The binder covers a helical surface of a YciI family protein from Vogesella. One stretch of that surface mixes acidic side chains with a glutamine, a tyrosine and a leucine, while a second offers mostly small residues such as alanine, proline, threonine and glycine.

Target sequence: MTTMHHYLYLLHPTRPDMLRSGLSDHEAECISQHTCYLDDLCLAGKVTLFGRTTTNDERVFSMVLVNTGIEDEARRIMQADPVITGGVMRGELFPFRISGMRGMKV

The binder is a 123-residue nanobody (VHH) that starts as: QVQLQESGGGLVQAGGSLRLTCALSERALDEPALGWFRQPPGKEREFVASLLSITGRTHYTDSVKGRFTISRDNAENTLYLQMNSLKTEDTAVYYCAAGKLITRYTTEYVDYWGQGTQVTVSS

Backbone model:
Amino acid sequence: MTTMHHYLYLLHPTRPDMLRSGLSDHEAECISQHTCYLDDLCLAGKVTLFGRTTTNDERVFSMVLVNTGIEDEARRIMQADPVITGGVMRGELFPFRISGMRGMKV
Amino acid sequence: QVQLQESGGGLVQAGGSLRLTCALSERALDEPALGWFRQPPGKEREFVASLLSITGRTHYTDSVKGRFTISRDNAENTLYLQMNSLKTEDTAVYYCAAGKLITRYTTEYVDYWGQGTQVTVSS
Repeated sequence: MTTMHHYLYLLHPTRPDMLRSGLSDHEAECISQHTCYLDDLCLAGKVTLFGRTTTNDERVFSMVLVNTGIEDEARRIMQADPVITGGVMRGELFPFRISGMRGMKV
Repeated sequence: QVQLQESGGGLVQAGGSLRLTCALSERALDEPALGWFRQPPGKEREFVASLLSITGRTHYTDSVKGRFTISRDNAENTLYLQMNSLKTEDTAVYYCAAGKLITRYTTEYVDYWGQGTQVTVSS
């Protein structure tokens, strides 16, 4: 059995009411590029899962599970995320262990 | 200090093609985003295309989609813009760029600019 290695990064809006009050053009573009960025990383096997909370209040956050055991690699992926580079979200990185997961293709 | 250097501009007839080349320094290579802007005569500099360094994902302004292709040669540390089916409205000074983010809404996140290369499309 191979050991699963992950890092989790969490994303929080830099503008707290971003989702309630609506996105600026800059925010919308960064989020669009971010979605493409994560889709591509998923297809390449570098991201295991990504998603966001469905609330739009101040508790909102997104999460990204990076498939690596190397902190510097995970940090590079987080720091290059368009929502981080564009100042739309701020990120926080954690070592992470997946303890359970159900298949998603069904 | 020059971190990006464009070449390959010139005079071309409408319908023709050009390939712009941008030599990238090590500092420019480390940036998350690479891209091209252009400044048409009497107009502001505008976004043309971008490429994300980690994924290779490309983005284009609508007026060049299907005609222009941004690409990178990692072995040669070179960014390209292949411009096909050129139109007179493509006449501009073209700038290579590298930075944290390259987008049509702001240049605030561009860290390095080239000096520019003139592209002139005649009818």

Numbering runs sequentially along each chain, without an antibody scheme. At the start, the binder's CDR2 lies along target Gln33 to Leu41 and reaches Arg76 and Ala80. CDR1 touches target Ala80 and Thr85, and CDR3 spans both stretches.

Every structure and every effect on binding here is computed, a judgment drawn from how a structure prediction model rates the interface, with nothing measured. Each design makes one replacement in the parent, meaning the best binder so far, and is compared with it.

## Design 1: position 55

Changing threonine 55 to phenylalanine in CDR2 is expected to give a much weaker binder. The parent's Thr55 sits against target Tyr37, Asp40 and Leu41, whereas with phenylalanine the model finds no reliable binding arrangement. A ring might seem a good partner for tyrosine and leucine, but it probably needs more room than this spot offers.

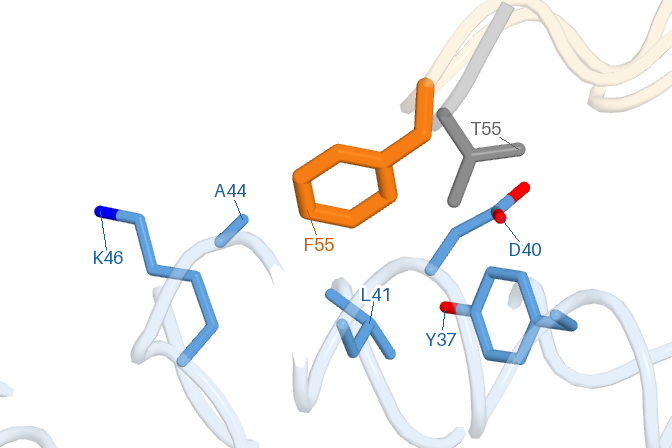
Threonine 55 to phenylalanine near target Tyr37, Asp40 and Leu41, with the old side chain gray, the new one orange and target residues blue. In every panel, a dashed line is a polar contact in that particular model; only those that persist from model to model count as bonds in the text.

## Design 2: position 57

The replacement of arginine 57 to proline, also in CDR2, is computed to be highly unfavorable. Arg57 rests on target Cys36 and forms a salt bridge with Asp40, and the variant cannot be placed with confidence. Proline removes the positive charge and restricts the backbone, so either effect could be responsible.

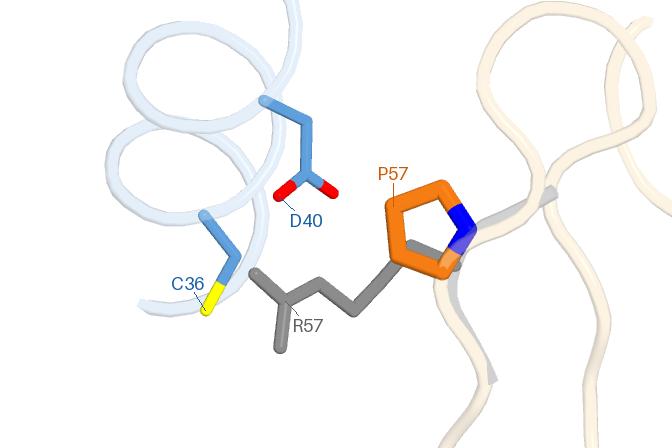
Arginine 57 to proline, overlaid on the parent's pose beside target Cys36 and Asp40.

## Design 3: position 102

In CDR3, isoleucine 102 to asparagine makes the nanobody far less likely to bind, by the model. Ile102 has a backbone hydrogen bond to target Gln33, while the variant has no dependable pose. Asparagine has the same backbone atoms, so that contact alone does not explain the loss. Perhaps the loop needs a nonpolar side chain here to hold its shape.

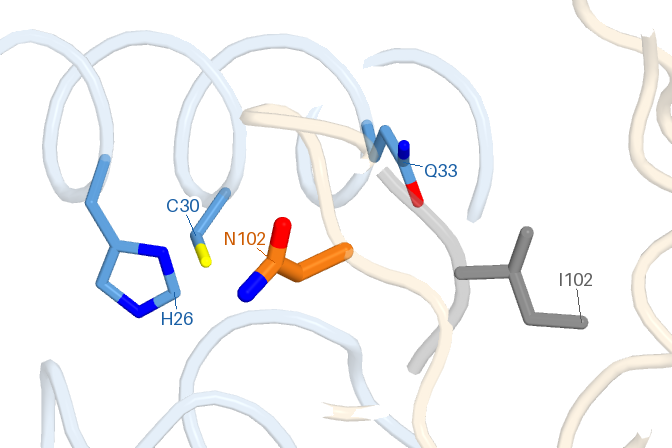
Isoleucine 102 to asparagine, overlaid on the parent's pose with target His26, Cys30 and Gln33.

## Design 4: position 101

With leucine 101 to tyrosine in CDR3, the design is expected to be a far weaker binder. Leu101 makes a nonpolar contact with the ring of target Pro82, and the prediction becomes uncertain once tyrosine takes its place. A longer, flatter side chain ending in a hydroxyl may fit poorly there.

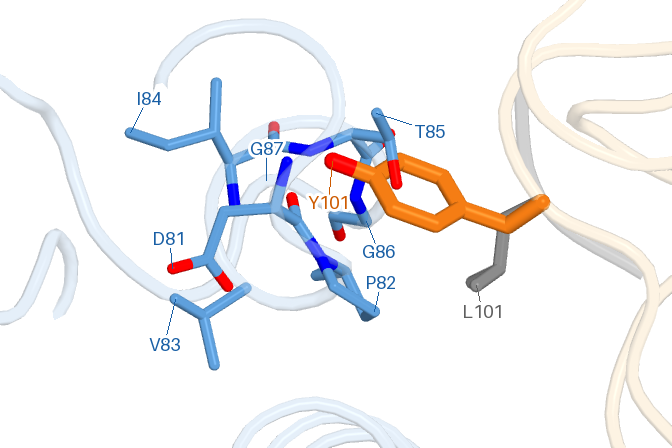
Leucine 101 to tyrosine, superimposed on the parent's pose near target Pro82, Thr85 and Gly86.

## Design 5: position 59

Changing histidine 59 to tyrosine in CDR2 is computed to be favorable. Both side chains lie against target Gln33, so the position gains no new partner. The larger ring may cover the glutamine better, although the contacts do not establish that. Tyr59 is carried forward, and this design becomes the parent.

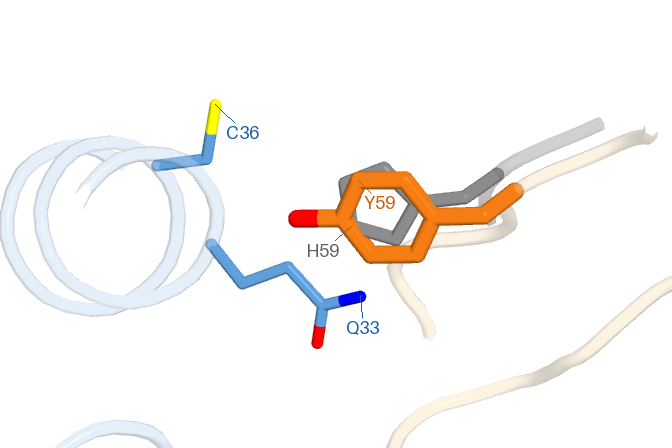
Histidine 59 to tyrosine, with target Gln33 and Cys36.

## Design 6: position 103

By the model, threonine 103 to arginine in CDR3 leaves the nanobody much less likely to bind. In the new parent Thr103 leans on target Glu29, but the variant yields no trustworthy complex. Arginine could in principle pair with that glutamate. Presumably its length is a poor match for a place that suits a short, polar side chain.

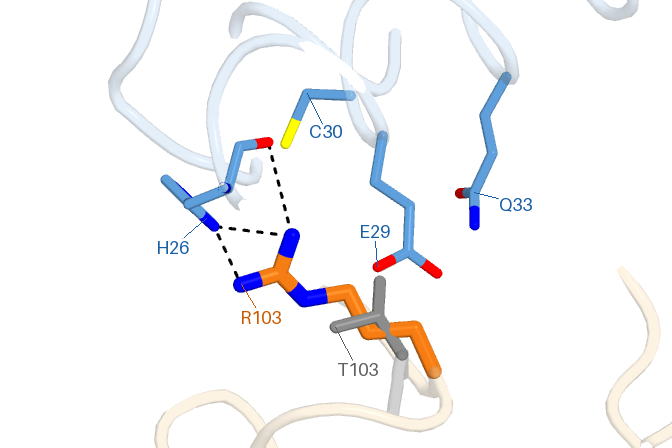
Threonine 103 to arginine, with target His26, Glu29, Cys30 and Gln33.

## Design 7: position 57

A much weaker binder is expected from arginine 57 to serine in CDR2. The parent's contacts with target Cys36 and Asp40 give way to an uncertain placement. Serine lacks proline's backbone constraint and still fares badly, which suggests that arginine's reach and charge are what matter.

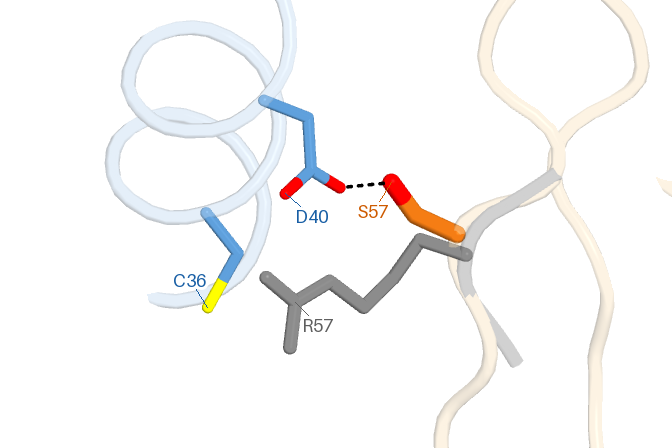
Arginine 57 to serine, next to target Cys36 and Asp40.

## Design 8: position 101

Taking leucine 101 to isoleucine in CDR3 is computed to be strongly unfavorable. Leucine meets target Pro82, while its isomer leaves the model unsure of the complex. Size and hydrophobicity hardly change, but the branch moves next to the backbone. Together with the tyrosine result, this points to a need for leucine's particular shape.

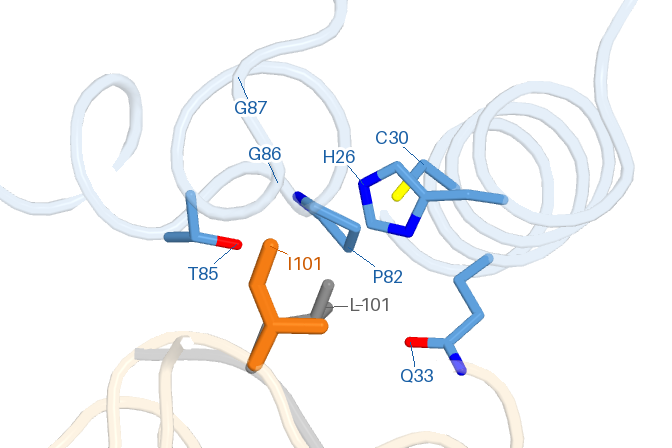
Leucine 101 to isoleucine, laid over the parent's pose with target residues including His26, Pro82 and Thr85.

## Design 9: position 102

The design carrying isoleucine 102 to tyrosine in CDR3 is far less likely to bind, according to the model. In the current parent Ile102 only grazes target Gln33, and the variant has no convincing pose. With so little direct contact to lose, the cause is unclear. The loop itself may accommodate a rigid ring poorly.

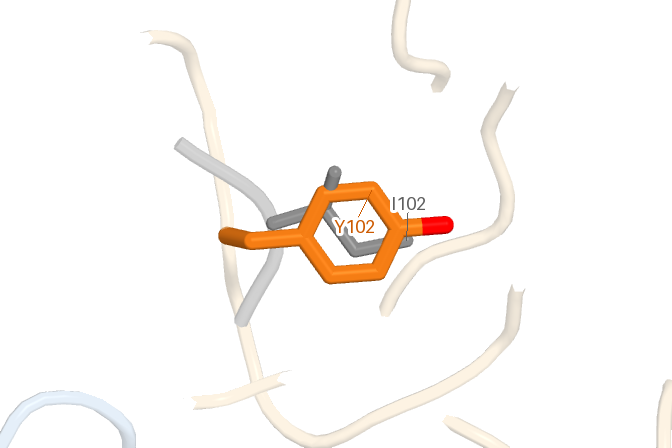
Isoleucine 102 to tyrosine, overlaid on the parent's pose, with no target residue near enough to draw.

## Design 10: position 52

Changing leucine 52 to tyrosine in CDR2 is expected to weaken the binder greatly. Leu52 makes only light contact with target Gln33, Tyr37 and Pro82, and the tyrosine version cannot be positioned reliably. Light contact can look like a gap to fill, but this one is probably too small for an aromatic ring.

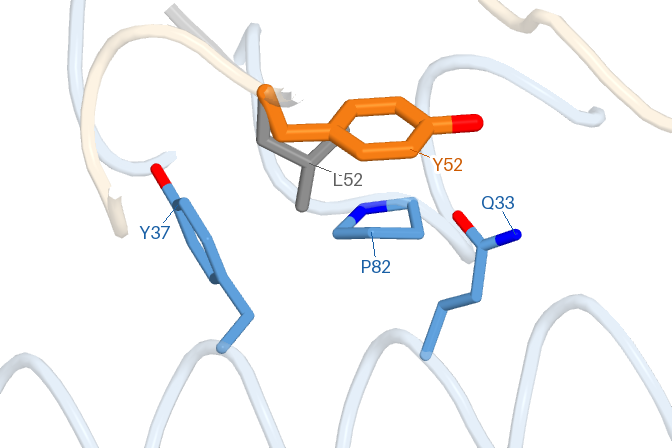
Leucine 52 to tyrosine, superimposed on the parent's pose among target Gln33, Tyr37 and Pro82.

## Design 11: position 55

The computed effect of threonine 55 to glycine in CDR2 is very unfavorable. Glycine removes the side chain that nestles against target Tyr37, Asp40 and Leu41, and no well-defined complex remains. It may also loosen the loop. Since phenylalanine fares badly too, the site seems to call for a small side chain that still fills the space.

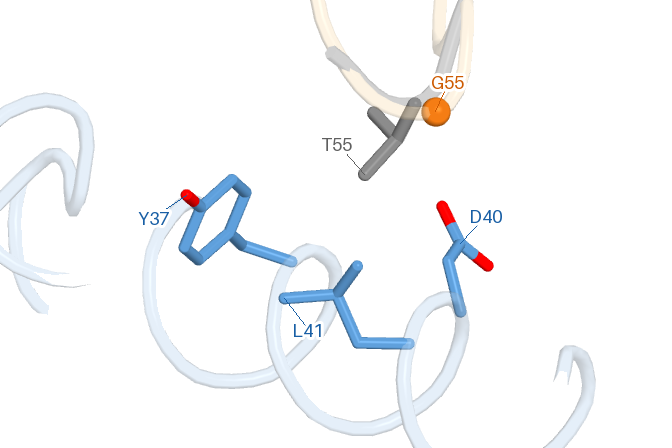
Threonine 55 to glycine, laid over the parent's pose with target Tyr37, Asp40 and Leu41.

## Design 12: position 100

With lysine 100 to tyrosine in CDR3, binding is much less likely, by the model. Lys100 has a backbone hydrogen bond to target Thr85, and the variant's placement is too doubtful to interpret. A backbone contact does not explain a side chain preference, though the bulky ring might shift the loop out of hydrogen bonding position.

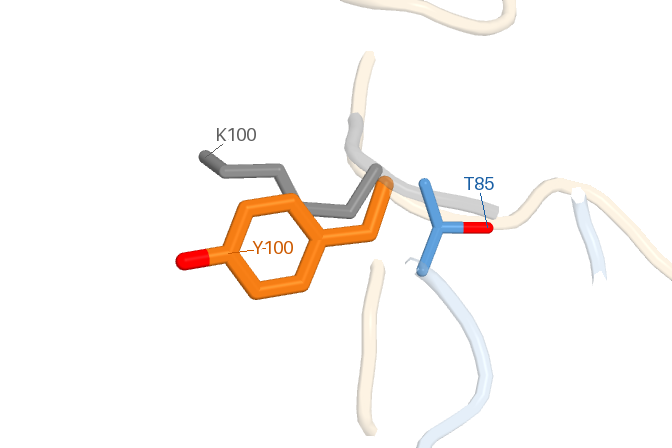
Lysine 100 to tyrosine, overlaid on the parent's pose beside target Thr85.

## Design 13: position 57

Swapping arginine 57 to valine in CDR2 is expected to produce a far weaker binder. Valine could offer nonpolar surface to target Cys36, but it cannot replace the salt bridge to Asp40, and the model settles on no clear pose. Proline, serine and valine are all short and uncharged, which strengthens the case for a long, positive side chain.

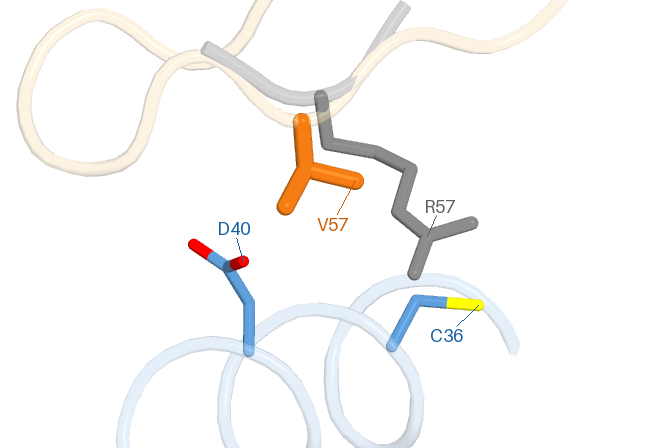
Arginine 57 to valine, with target Cys36 and Asp40.

## Design 14: position 102

Changing isoleucine 102 to methionine in CDR3 is expected to give a much stronger binder. Where the parent's Ile102 just brushes target Gln33, Met102 recovers the backbone hydrogen bond seen at the start. Binder Lys100 also gains side-by-side packing with target Thr85.

Methionine is nonpolar, unbranched and flexible, a combination that isoleucine, asparagine and tyrosine all lack. It plausibly helps indirectly, by letting CDR3 settle against the target. This design, with Tyr59 and Met102, becomes the parent.

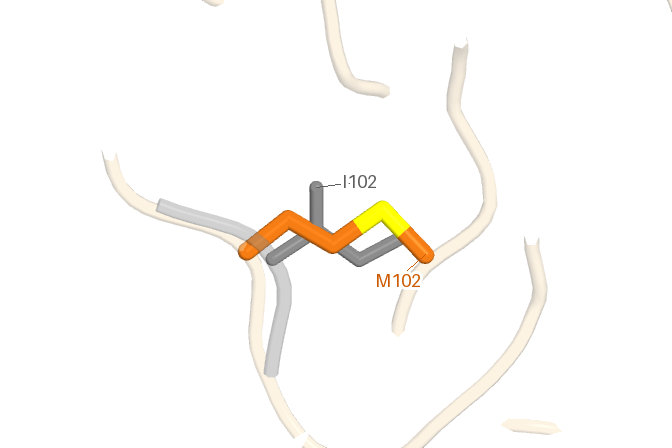
Isoleucine 102 to methionine, with no target residue close enough to be shown.

## Design 15: position 100

In CDR3, lysine 100 to threonine is computed to be highly unfavorable. Lys100 now both packs against target Thr85 and keeps its backbone hydrogen bond, whereas the variant has no credible pose. Neither threonine nor tyrosine reproduces lysine's flexible chain or its charge, so either property could matter.

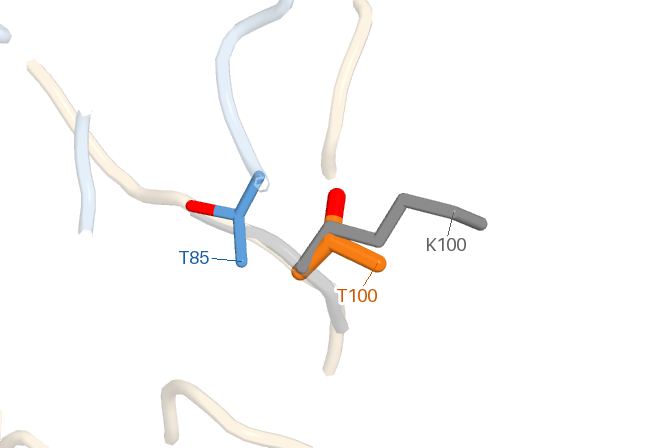
Lysine 100 to threonine, next to target Thr85.

## Design 16: position 103

The model rates threonine 103 to isoleucine in CDR3 as much less likely to bind. Thr103 rests against target Glu29, and with isoleucine the complex is no longer predicted with confidence. Isoleucine keeps the branching but loses the hydroxyl and adds nonpolar bulk beside a carboxylate. Taken with arginine, this suggests that a small, polar residue fits best.

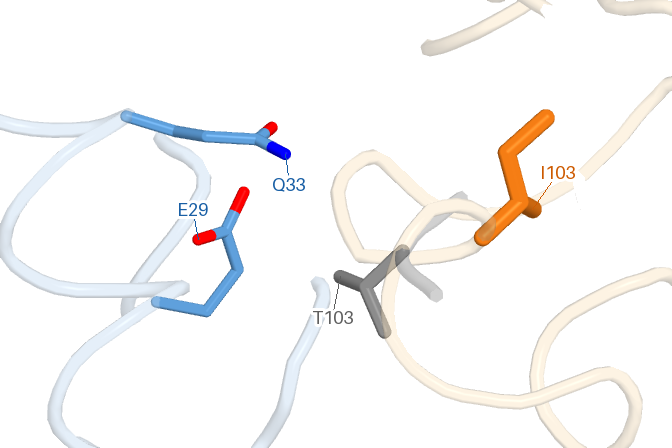
Threonine 103 to isoleucine, laid over the parent's pose near target Glu29 and Gln33.

## The resulting binder

The best overall is design 14, which combines histidine 59 to tyrosine with isoleucine 102 to methionine. It is expected to be a much stronger binder than the starting nanobody, and its interface is predicted with confidence.

Final sequence: QVQLQESGGGLVQAGGSLRLTCALSERALDEPALGWFRQPPGKEREFVASLLSITGRTYYTDSVKGRFTISRDNAENTLYLQMNSLKTEDTAVYYCAAGKLMTRYTTEYVDYWGQGTQVTVSS

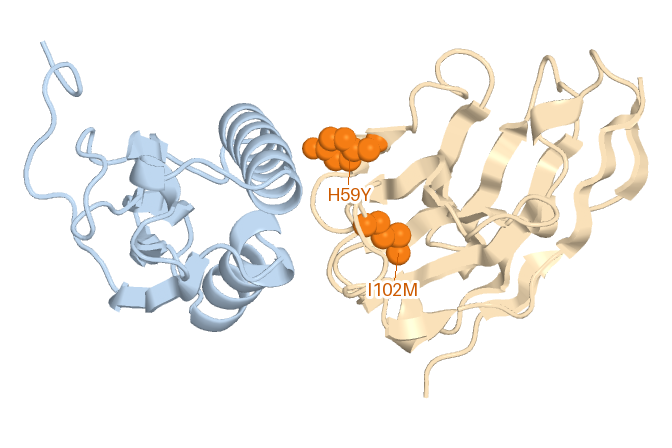
The whole final complex, with the target pale blue, the binder pale orange and the changed side chains, Tyr59 and Met102, as orange spheres.

## What this target wants

In CDR2, the predictions favor a long, positive Arg57 facing target Asp40, a compact Thr55 against Tyr37, Asp40 and Leu41, and an aromatic Tyr59 over Gln33. Binder Ile54 adds packing on target Tyr37, Arg76, Ile77 and Ala80, and Pro32 in CDR1 meets Ala80 and Thr85, though neither position is varied here.

In CDR3, they favor a long, flexible Lys100 at target Thr85, the nonpolar shape of Leu101 against Pro82 and Thr85, a pliable Met102 whose backbone bonds to Gln33, and a small, polar Thr103 beside Glu29. Binder Tyr105 covers target Asp25 and Glu29, while Tyr109 lies on His26 and Gly86 and hydrogen bonds to the Gly86 backbone. Both tyrosines are likewise untested.

The predictions argue against aromatic rings at binder positions 52, 55, 100, 101 and 102, short uncharged residues at 57, glycine at 55, asparagine at 102 and larger residues at 103. They also disfavor branching next to the backbone at 100 through 102, where unbranched lysine and methionine on either side of a leucine give the best modelled fit.